User: I'm looking at a nanobody (VHH) modelled against a SWIM-type domain-containing protein from Methanobacterium. Residues are numbered straight along each chain, not by an antibody scheme.
Target sequence: MNKRDIKAERLFKNGGVKKIGKDKYEVQGSRRVHTVKKIAGYWICPCEDHQFRFEKCYHIRACILYEIEEKRRTSHGNFFNNKYNTLKLKKRAIEEQINKIINQNKVYMKVNGFKDEELRQKHHRLNNTLSEVEKELKKMSPAPRTVIIG
Starting nanobody: QVQLVESGGGSVQAGGSLRLSCVASGDTFSIYAMGWFRQAPGKEREGVAALYVSLGFTYYADSVKGRFTVSLDNAKNTVYLQMNSLKPEDTALYYCAAGTRVGVHLRRPSDYDYWGQGTQVTVSA

Predicted structure:
């Protein structure tokens, strides 16, 4: 477990990273605020750890956490994803309607000796809708994981 | 718009347990952090426990570490606060809050944009 990752997590949780422009951040240091930049894919921080040791310092690592969070808004894997939950509720509602139709057609079959054609067609349409909802759900990432930096 | 509804509060004797629930609805895509705060009569509102919903990092107040656990159920859009080994000083109105910007300070009430109505927890000696 990297000490810089632990420090970055702590800094980020305490609101120590502020985005001030594209690829430009103000990061709370122990004594002062550092301006951290990402230029052509490379992170640059003025702190001694980065400048002297050629390592991703904890200030840079905290900015990476910010970047990960910001990019999550555009991904399919967002934890509180309203679209994901809406589809899950829709799936459940469709399944309940299908169960009702199955039960209704069991009763109809016992009385009439054949199944109700309107119920059969409704069941078919619901199965098609259910299949589309399941395809959409399969494309989505359902659960978050602990993020590993570096 | 985000709506938050807390439940699970009540009265319990010291040493007991309660589990608070907070159901989020509306524009839950915008939520980056969820927090539990509490306010006792005559005191300022304080952070109890919080987490980032995607990164998974958590915060706990020192007074509740080892006793309280915050967790998520993505399928139910629900955040839980499991409260064990309750003490009379835990008596407060507990609020659920949601932060909708990146880099929320997990402890700071002003970083949270949406708040529930609160649920009362009372712990008797």
């Amino acid at each position: 477990m990297n000490k810089r990752d632990i420090k970055a997590e702590r800094l980020f949780k305490n609101g120590g990273v502020k985005k001030i422009g594209k690829d430009k951040y103000e990061v709370q240091g122990s004594r002062r605020v550092h301006t951290v930049k990402k230029i052509a894919g490379y992170w640059i921080c003025p702190c001694e750890d980065h400048q002297f040791r050629f390592e991703k310092c904890y200030h840079i690592r905290a900015c990476i956490l910010y970047e990960i969070e910001e990019k999550r808004r555009t991904s399919h894997g967002n934890f509180f994803n309203n679209k994901y939950n809406t589809l899950k509720l829709k799936k459940r509602a469709i399944e309940e309607q299908i169960n009702k139709i199955i039960n209704q057609n069991k009763v109809y079959m016992k009385v009439n000796g054949f199944k109700d054609e309107e119920l059969r067609q409704k069941h078919h349409r619901l199965n098609n809708t259910l299949s589309e909802v399941e395809k959409e759900l399969k494309k989505m990432s359902p659960a978050p994981r602990t993020v590993i930096i570096g | 718009q985000v709506q938050l509804v807390e439940s699970g509060g009540g009265s319990v004797q010291a040493g007991g347990s309660l589990r608070l629930s907070c159901v989020a609805s509306g524009d839950t895509f915008s939520i980056y952090a969820m927090g539990w705060f509490r306010q006792a009569p005559g005191k300022e509102r304080e952070g109890v426990a919080a987490l980032y919903v995607s990164l998974g990092f958590t915060y706990y107040a020192d007074s509740v570490k080892g006793r309280f656990t915050v967790s998520l159920d993505n399928a139910k859009n629900t955040v839980y606060l499991q409260m064990n080994s309750l003490k009379p000083e835990d008596t407060a109105l507990y609020y659920c809050a949601a932060g909708t910007r990146v880099g929320v300070h997990l402890r700071r009430p002003s970083d949270y944009d949406y708040w529930g109505q609160g649920t009362q927890v009372t712990v008797s000696a």
How does this template sit on the target?

Reply: All three CDR loops take part. In CDR1, Thr28, Ile31 and Met34 lean on the target's Phe80, while Tyr32 contacts the target's Glu69 and Arg73 and hydrogen-bonds to Arg73. In CDR2, Tyr52 and Leu55 meet the target's Phe12, and Phe57 lies against its Glu9, Lys13 and Leu65. In CDR3, Val102 touches the target's Tyr66, Glu69 and Glu70, His105 reaches Asn14 and Gly15, and Leu106 pairs backbone to backbone with Lys13. Framework residues Leu72, Asn74, Asn77 and Val79 add contacts with the target's Phe79 and Phe80. Bear in mind that nothing here was measured in a lab: the structures and the effects on binding are all model predictions.

User: Take two CDR2 mutations, V53T+F57R. What happens?

Reply: Predicted binding is sharply reduced. In the template, Val53 sits against the target's Phe79 and Phe80, and Phe57 against Glu9, Lys13 and Leu65. The model finds no trustworthy placement for either new side chain. Arg57 gives up an aromatic surface beside Leu65, which may be the larger loss, but the pair can't be separated.

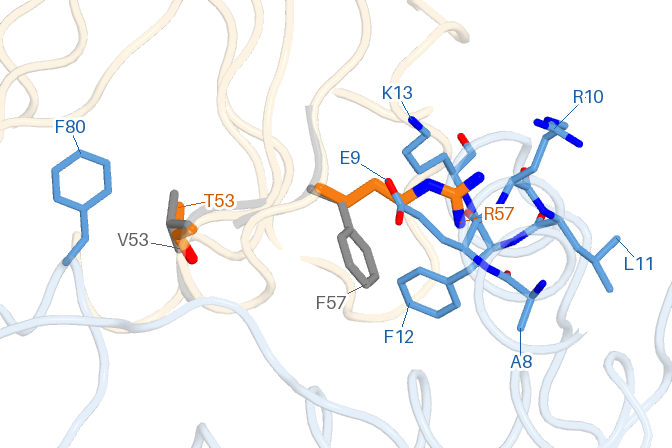
V53T+F57R laid onto the template's pose, with old side chains gray, new ones orange and target residues including Glu9, Phe12, Lys13 and Phe80 blue. The close-ups each come from a single predicted structure, whose polar contacts are dashed; only those that persist from model to model count as bonds in the text.

User: Next, F29S+L55D, one mutation in CDR1 and one in CDR2?

Reply: This mutant is predicted to be very harmful. Phe29 hydrogen-bonds to the target's Asn78 through its backbone, and Leu55 packs against the target's Phe12 and Glu69, with a backbone hydrogen bond to Glu69. No reliable pose emerges for the mutant. Asp55 would put a negative charge near the negative Glu69, a likely source of repulsion.

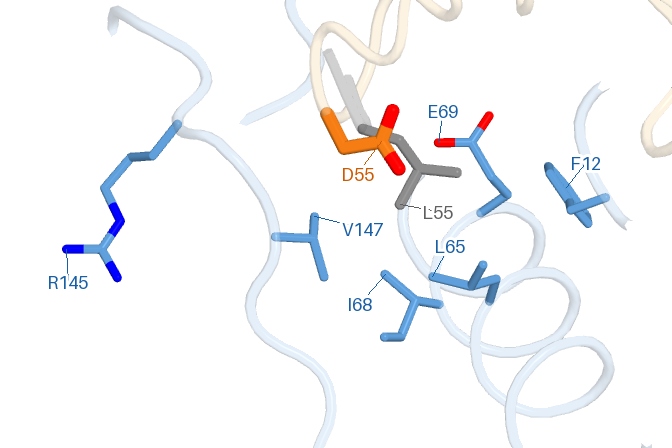
L55D, from the F29S+L55D mutant, laid onto the template's pose near the target's Phe12, Leu65 and Glu69.

User: And M34I+H105R, in CDR1 and CDR3?

Reply: It underperforms the template in silico. Met34 touches the target's Phe80, and the His105 side chain hydrogen-bonds to the backbone of Asn14 while resting on Asn14 and Gly15. How Ile34 and Arg105 would sit is not predicted with confidence. The longer Arg105 may be hard to fit there, though M34I could also contribute.

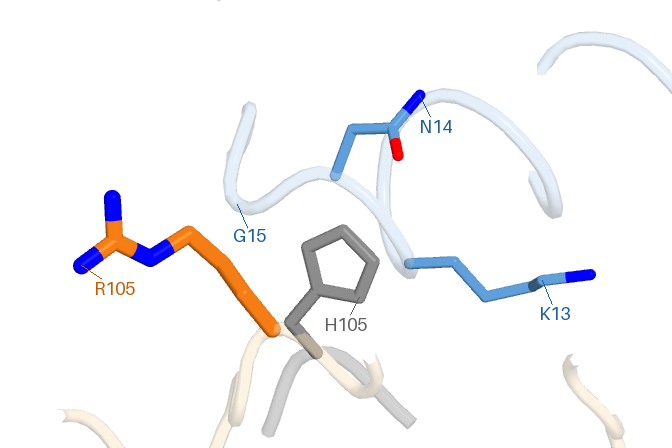
H105R, from the M34I+H105R mutant, near the target's Lys13, Asn14 and Gly15.

User: What does Y32H+M34F do, with both mutations in CDR1?

Reply: The predicted effect is negative. Tyr32 holds the target's Glu69 and Arg73, and Met34 rests on Phe80. The mutant's contacts can't be read with any assurance. His32 is smaller than tyrosine and may cover less of Glu69 and Arg73, but M34F changes a second contact at the same time.

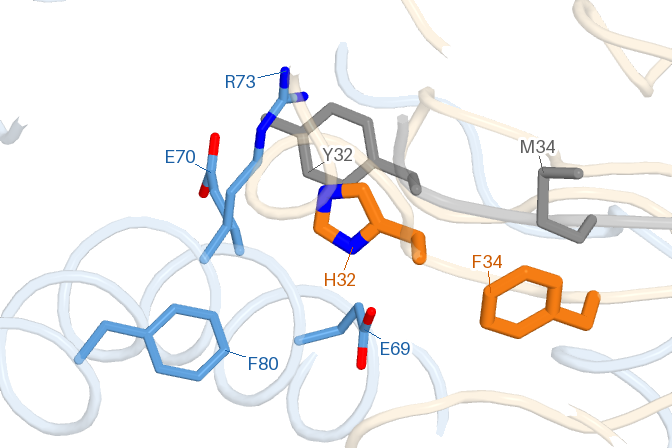
Y32H+M34F near the target's Glu69, Glu70, Arg73 and Phe80.

User: Now G103N+L106F, both in CDR3?

Reply: The model expects a large loss of binding. Gly103 only grazes the target's Phe12, Gly15 and Tyr66, whereas Leu106 packs on Lys13 and pairs with it through the backbone. The new arrangement is unresolved. Both replacements are bulkier, so crowding is possible, but nothing shows which one matters.

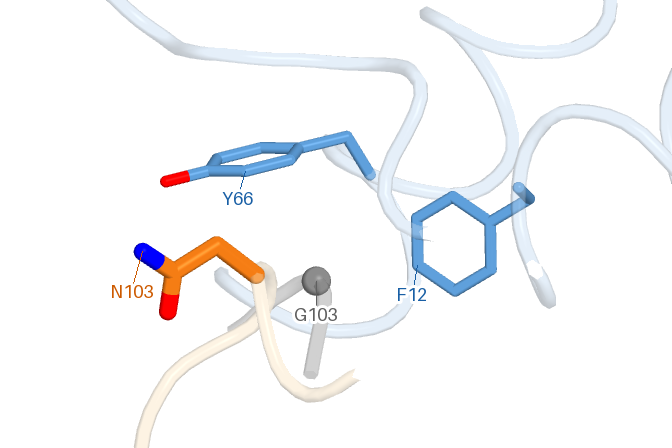
G103N, from the G103N+L106F mutant, laid onto the template's pose near the target's Phe12 and Tyr66.

User: How about I31P+V104I, in CDR1 and CDR3?

Reply: Predicted binding is essentially unchanged, so the template stays as it is. Pro31 still packs on the target's Phe80, as Ile31 did, and Ile104, like Val104, makes only light contact around Phe12 and Lys13. The pose shifts: Phe29 gains Phe80, while Tyr52 loses its hydrogen bond to the Phe12 backbone, Val53 its contact with Phe80 and Ser54 its contact with Arg72. Keeping nonpolar side chains at both positions probably helps explain the small effect.

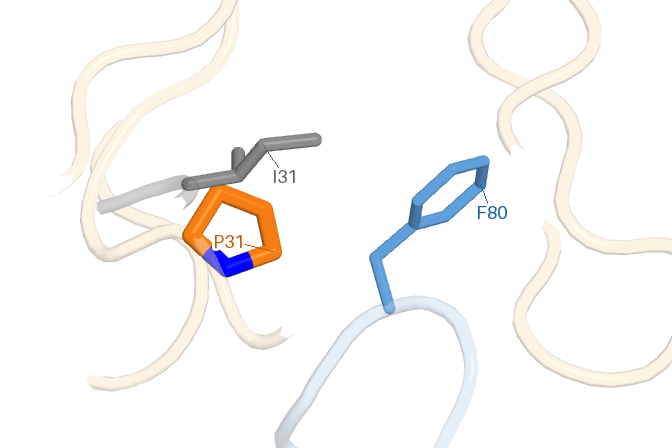
I31P, from the I31P+V104I mutant, beside the target's Phe80.

User: Then V102G+H105R in CDR3?

Reply: Predicted to destabilize the complex severely. Val102 packs on the target's Tyr66, Glu69 and Glu70, and His105 on Asn14 and Gly15. The mutant has no dependable pose. Glycine has no side chain to replace valine's packing, a plausible cause, though H105R comes along with it.

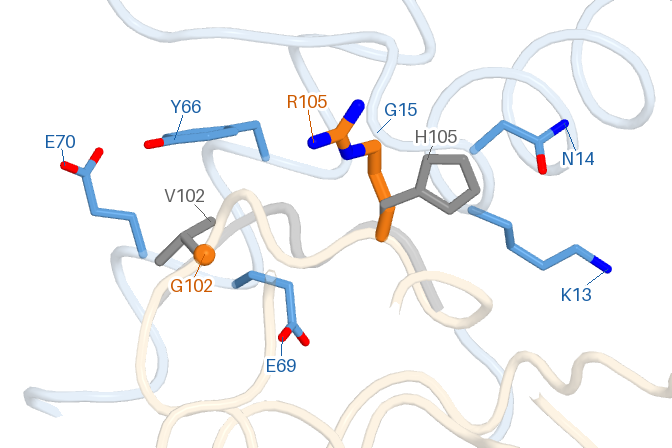
V102G+H105R laid onto the template's pose, with the target's Lys13, Asn14, Tyr66, Glu69 and Glu70 among the residues drawn.

User: And Y52F+L106H, spanning CDR2 and CDR3?

Reply: Predicted binding is reduced. The Tyr52 side chain hydrogen-bonds to the backbone of the target's Phe12 and packs on Phe12 and Lys13; Leu106 also packs on Lys13. The mutant's contacts remain uncertain. Phe52 has no hydroxyl for that hydrogen bond, yet I31P+V104I lost the same bond at no predicted cost. Swapping nonpolar Leu106 for a more polar histidine may therefore matter as well.

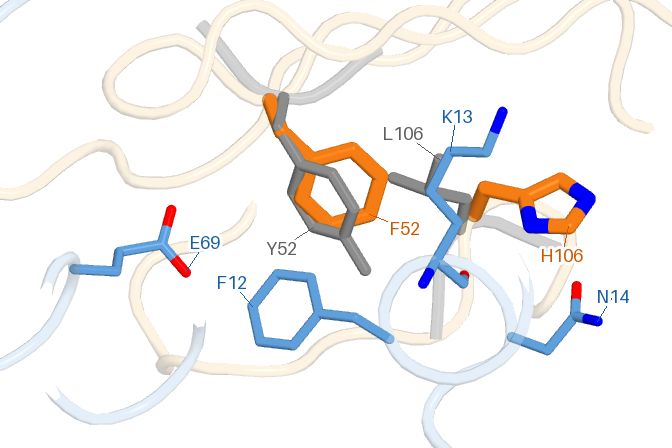
Y52F+L106H near the target's Phe12, Lys13, Asn14 and Glu69.

User: What about T28D+F57R, in CDR1 and CDR2?

Reply: This one falls far below the template in silico. Thr28 rests on the target's Phe80, and Phe57 on Glu9, Lys13 and Leu65. Neither replacement can be placed convincingly. Asp28 brings a charge next to an aromatic ring, and Arg57 again removes an aromatic one; either or both could be to blame.

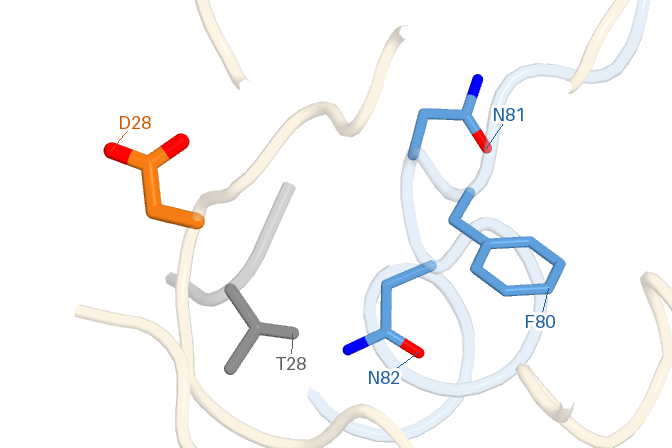
T28D, from the T28D+F57R mutant, near the target's Phe80, Asn81 and Asn82.

User: Consider G103Y+H105E in CDR3.

Reply: The predicted effect is strongly negative. Gly103 lightly touches the target's Phe12, Gly15 and Tyr66, and His105 contacts Asn14 and Gly15. No believable pose is available for Tyr103 or Glu105. Tyrosine is a large addition where glycine had no side chain, so crowding is a reasonable guess, with H105E as a second suspect.

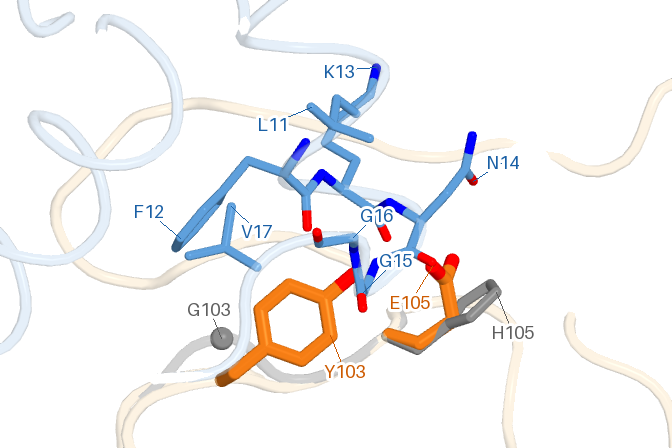
G103Y+H105E laid onto the template's pose, with the target's Phe12, Lys13, Asn14, Gly15 and Val17 among the residues drawn.

User: And L55Y+F57K, both in CDR2?

Reply: Very harmful, according to the prediction. Leu55 covers the target's Phe12 and Glu69, and Phe57 covers Glu9, Lys13 and Leu65. The model can't settle the mutant's interface. Lys57 would bring a positive charge near the positive Lys13 and lose the aromatic ring, but L55Y may share the blame.

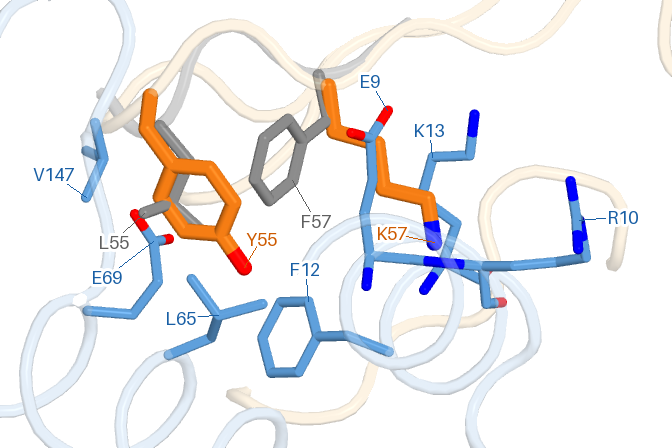
L55Y+F57K laid onto the template's pose near the target's Glu9, Phe12, Lys13, Leu65 and Glu69.

User: S30T+R107H changes CDR1 and CDR3. What is the result?

Reply: A large drop in predicted binding. The contacts don't explain it: Ser30 only brushes the target's Arg73, and Arg107 only brushes Asn14. With no secure pose for the mutant, the cause stays open.

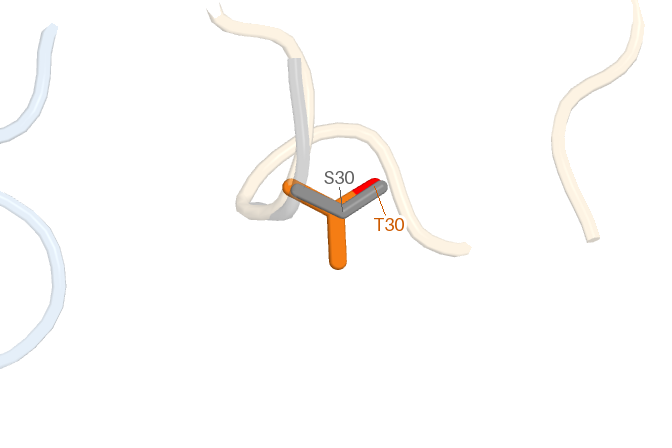
S30T, from the S30T+R107H mutant, laid onto the template's pose, with no target residue close enough to be drawn.

User: Now F57L+V104F, in CDR2 and CDR3?

Reply: Predicted to be highly destabilizing. Phe57 packs on the target's Glu9, Lys13 and Leu65, while Val104 makes slight contact with Phe12 and Lys13. The replacements have no clear placement. Leucine stays nonpolar but is smaller than phenylalanine and lacks its ring, which may matter; the bulkier Phe104 is the other candidate.

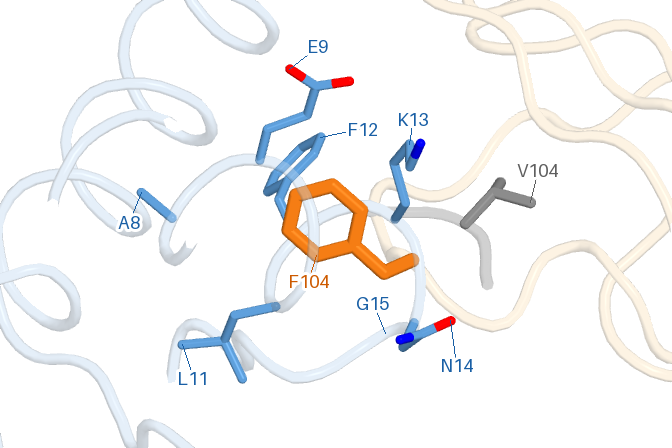
V104F, from the F57L+V104F mutant, laid onto the template's pose near the target's Phe12, Lys13 and Asn14.

User: And F57P+G103Q, in the same two loops?

Reply: Predicted binding falls steeply. Phe57 is the packing residue here, against the target's Glu9, Lys13 and Leu65; Gly103 barely meets Phe12, Gly15 and Tyr66. The resulting interface can't be modelled confidently. Proline, too, lacks the aromatic ring, though G103Q prevents a clean reading.

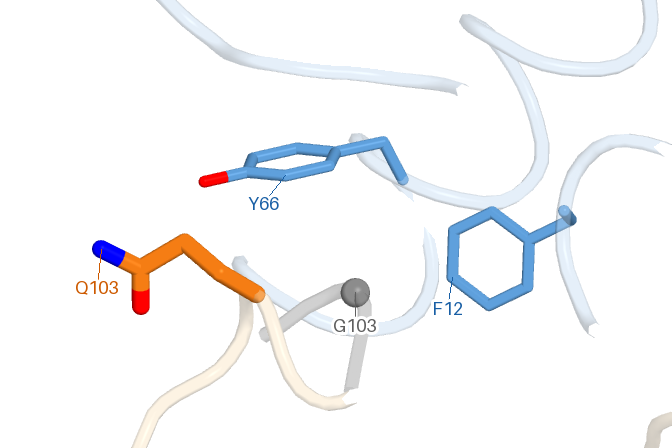
G103Q, from the F57P+G103Q mutant, laid onto the template's pose near the target's Phe12 and Tyr66.

User: What does Y32R+H105A do, in CDR1 and CDR3?

Reply: It outperforms the template in silico and becomes the new template, so Arg32 and Ala105 carry forward. Tyr32 had touched the target's Glu69 and Arg73; Arg32 instead forms a salt bridge with Glu69 and hydrogen-bonds to its backbone, despite lying near the like-charged Arg72. Ala105 keeps contact with Asn14 but loses histidine's hydrogen bond. The pose shifts, with Phe57 gaining Phe12, Ile31 losing Phe80 and Tyr52 losing its hydrogen bond to Phe12. Opposite charges at Arg32 and Glu69 probably help, but the two mutations share the credit.

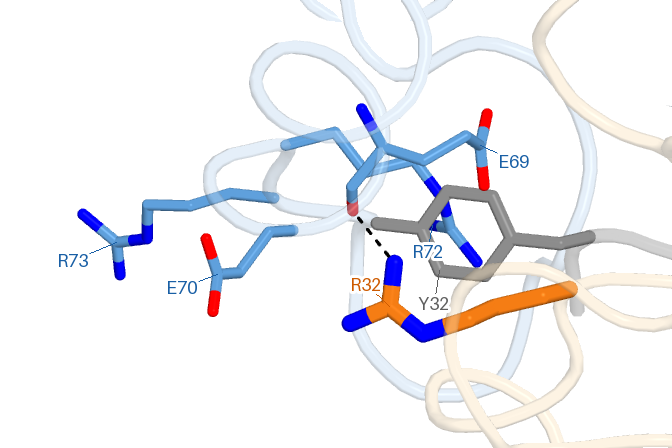
Y32R, from the Y32R+H105A mutant, near the target's Glu69, Glu70, Arg72 and Arg73.

User: On that new template, how does V102I+L106F behave in CDR3?

Reply: Predicted to be harmful. Yet Ile102 still packs on the target's Tyr66, Glu69 and Glu70, as Val102 does, and Phe106 keeps both the packing and the backbone pairing with Lys13. These contacts don't account for the loss. Both side chains are larger, so tighter crowding is only a possibility.

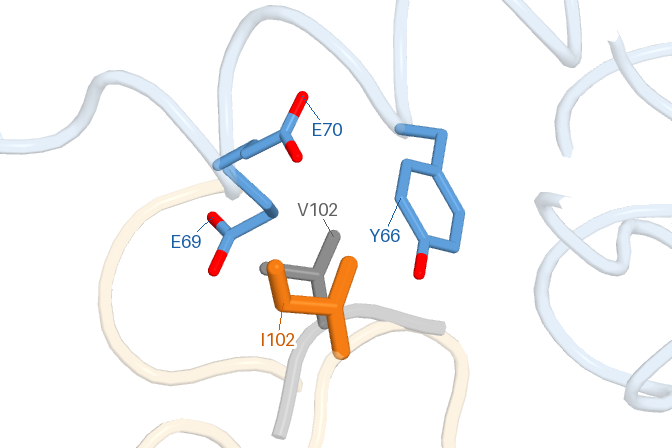
V102I, from the V102I+L106F mutant, near the target's Tyr66, Glu69 and Glu70.

User: And L55S+A105R, in CDR2 and CDR3?

Reply: The mutant does far worse than the template in the predictions. Leu55 packs on the target's Phe12 and Glu69, and Ala105 on Asn14. No sound pose supports the new pair. Serine is smaller and more polar than leucine, so it probably covers Phe12 less well; A105R may add to the damage.

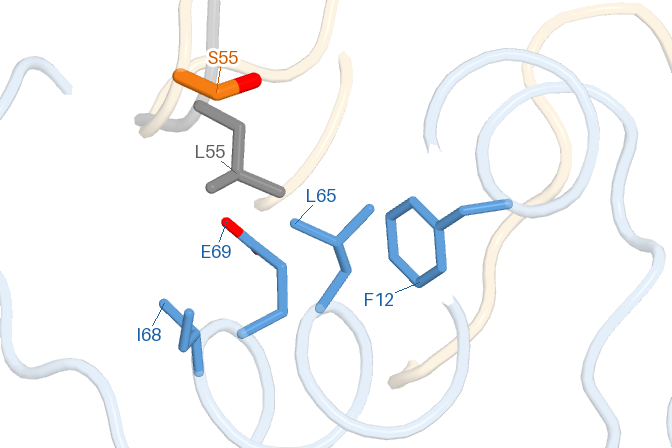
L55S, from the L55S+A105R mutant, laid onto the template's pose near the target's Phe12, Leu65, Ile68 and Glu69.

User: Next, F29T+G103N, in CDR1 and CDR3?

Reply: Predicted binding is greatly improved, and both mutations join the template. Phe29 only skimmed the target's Arg72, Thr74 and Gly77; Thr29 packs on Thr74 and makes a backbone hydrogen bond to Arg72. Gly103 was similarly marginal, but the Asn103 side chain hydrogen-bonds to the backbone of Phe12, Gly16 and Val17 and packs on Phe12, Gly15 and Tyr66. Elsewhere, Ala24 and Thr28 gain Phe79, Arg32 packs on Glu69, and Tyr52 loses Lys13. Asparagine offers a polar side chain that glycine lacks, a likely benefit, though F29T may contribute too. G103N also appeared in the losing G103N+L106F mutant, so its value may depend on its surroundings.

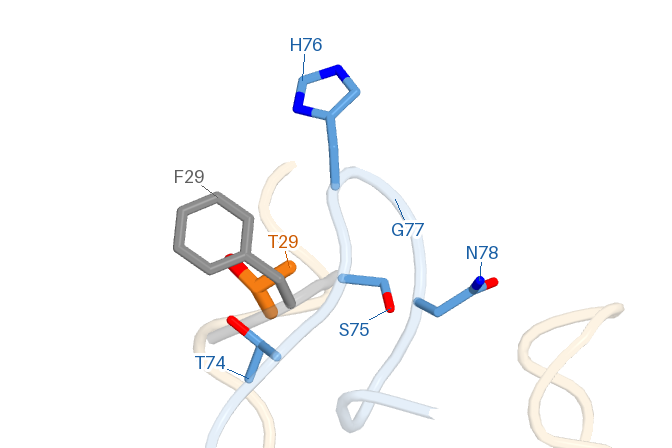
F29T, from the F29T+G103N mutant, near the target's Thr74, Ser75, His76, Gly77 and Asn78.

User: Where does that leave the design?

Reply: The best design is this last template, carrying F29T, Y32R, G103N and H105A. It is predicted to bind far better than the starting nanobody, with a confidently modelled interface.
Final nanobody: QVQLVESGGGSVQAGGSLRLSCVASGDTTSIRAMGWFRQAPGKEREGVAALYVSLGFTYYADSVKGRFTVSLDNAKNTVYLQMNSLKPEDTALYYCAAGTRVNVALRRPSDYDYWGQGTQVTVSA

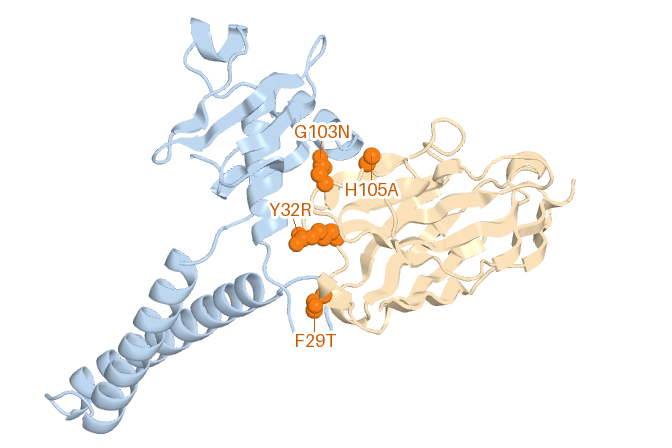
The whole final complex, target pale blue and nanobody pale orange, with the mutated side chains as orange spheres.

User: So what does this target want from a binder?

Reply: The predictions favor a nonpolar core ringed by well-placed polar contacts. Position 57 calls for phenylalanine against the target's Glu9, Phe12, Lys13 and Leu65: arginine, lysine, leucine and proline all appear in mutants that lose heavily, though always with a partner mutation. Leu55 suits Phe12 and Glu69, and aspartate, tyrosine and serine fare badly there, with the same caveat. Val102 is best left alone beside Tyr66, Glu69 and Glu70, and so is Leu106 on Lys13.

Around that core, position 32 favors a positive charge facing Glu69. Position 103 can use a compact polar side chain that reaches the backbone of Phe12, Gly16 and Val17; tyrosine and glutamine appear only in losing pairs. Position 105, beside Asn14, seems to prefer something small, since arginine and glutamate never appear in a winning mutant. Threonine at 29 is favored next to Thr74, although its effect was never separated from that of G103N.

The target's Phe79 and Phe80 are met by Thr28, Val53 and the framework residues Leu72, Asn74 and Asn77. Those framework positions were never mutated, so keeping them is the cautious choice. Position 31 tolerates proline in the original template. Above all, avoid trading the nonpolar residues at 55 and 57 for charged ones, and avoid long charged side chains at 105. Whether any of this holds in a real binding experiment remains unknown.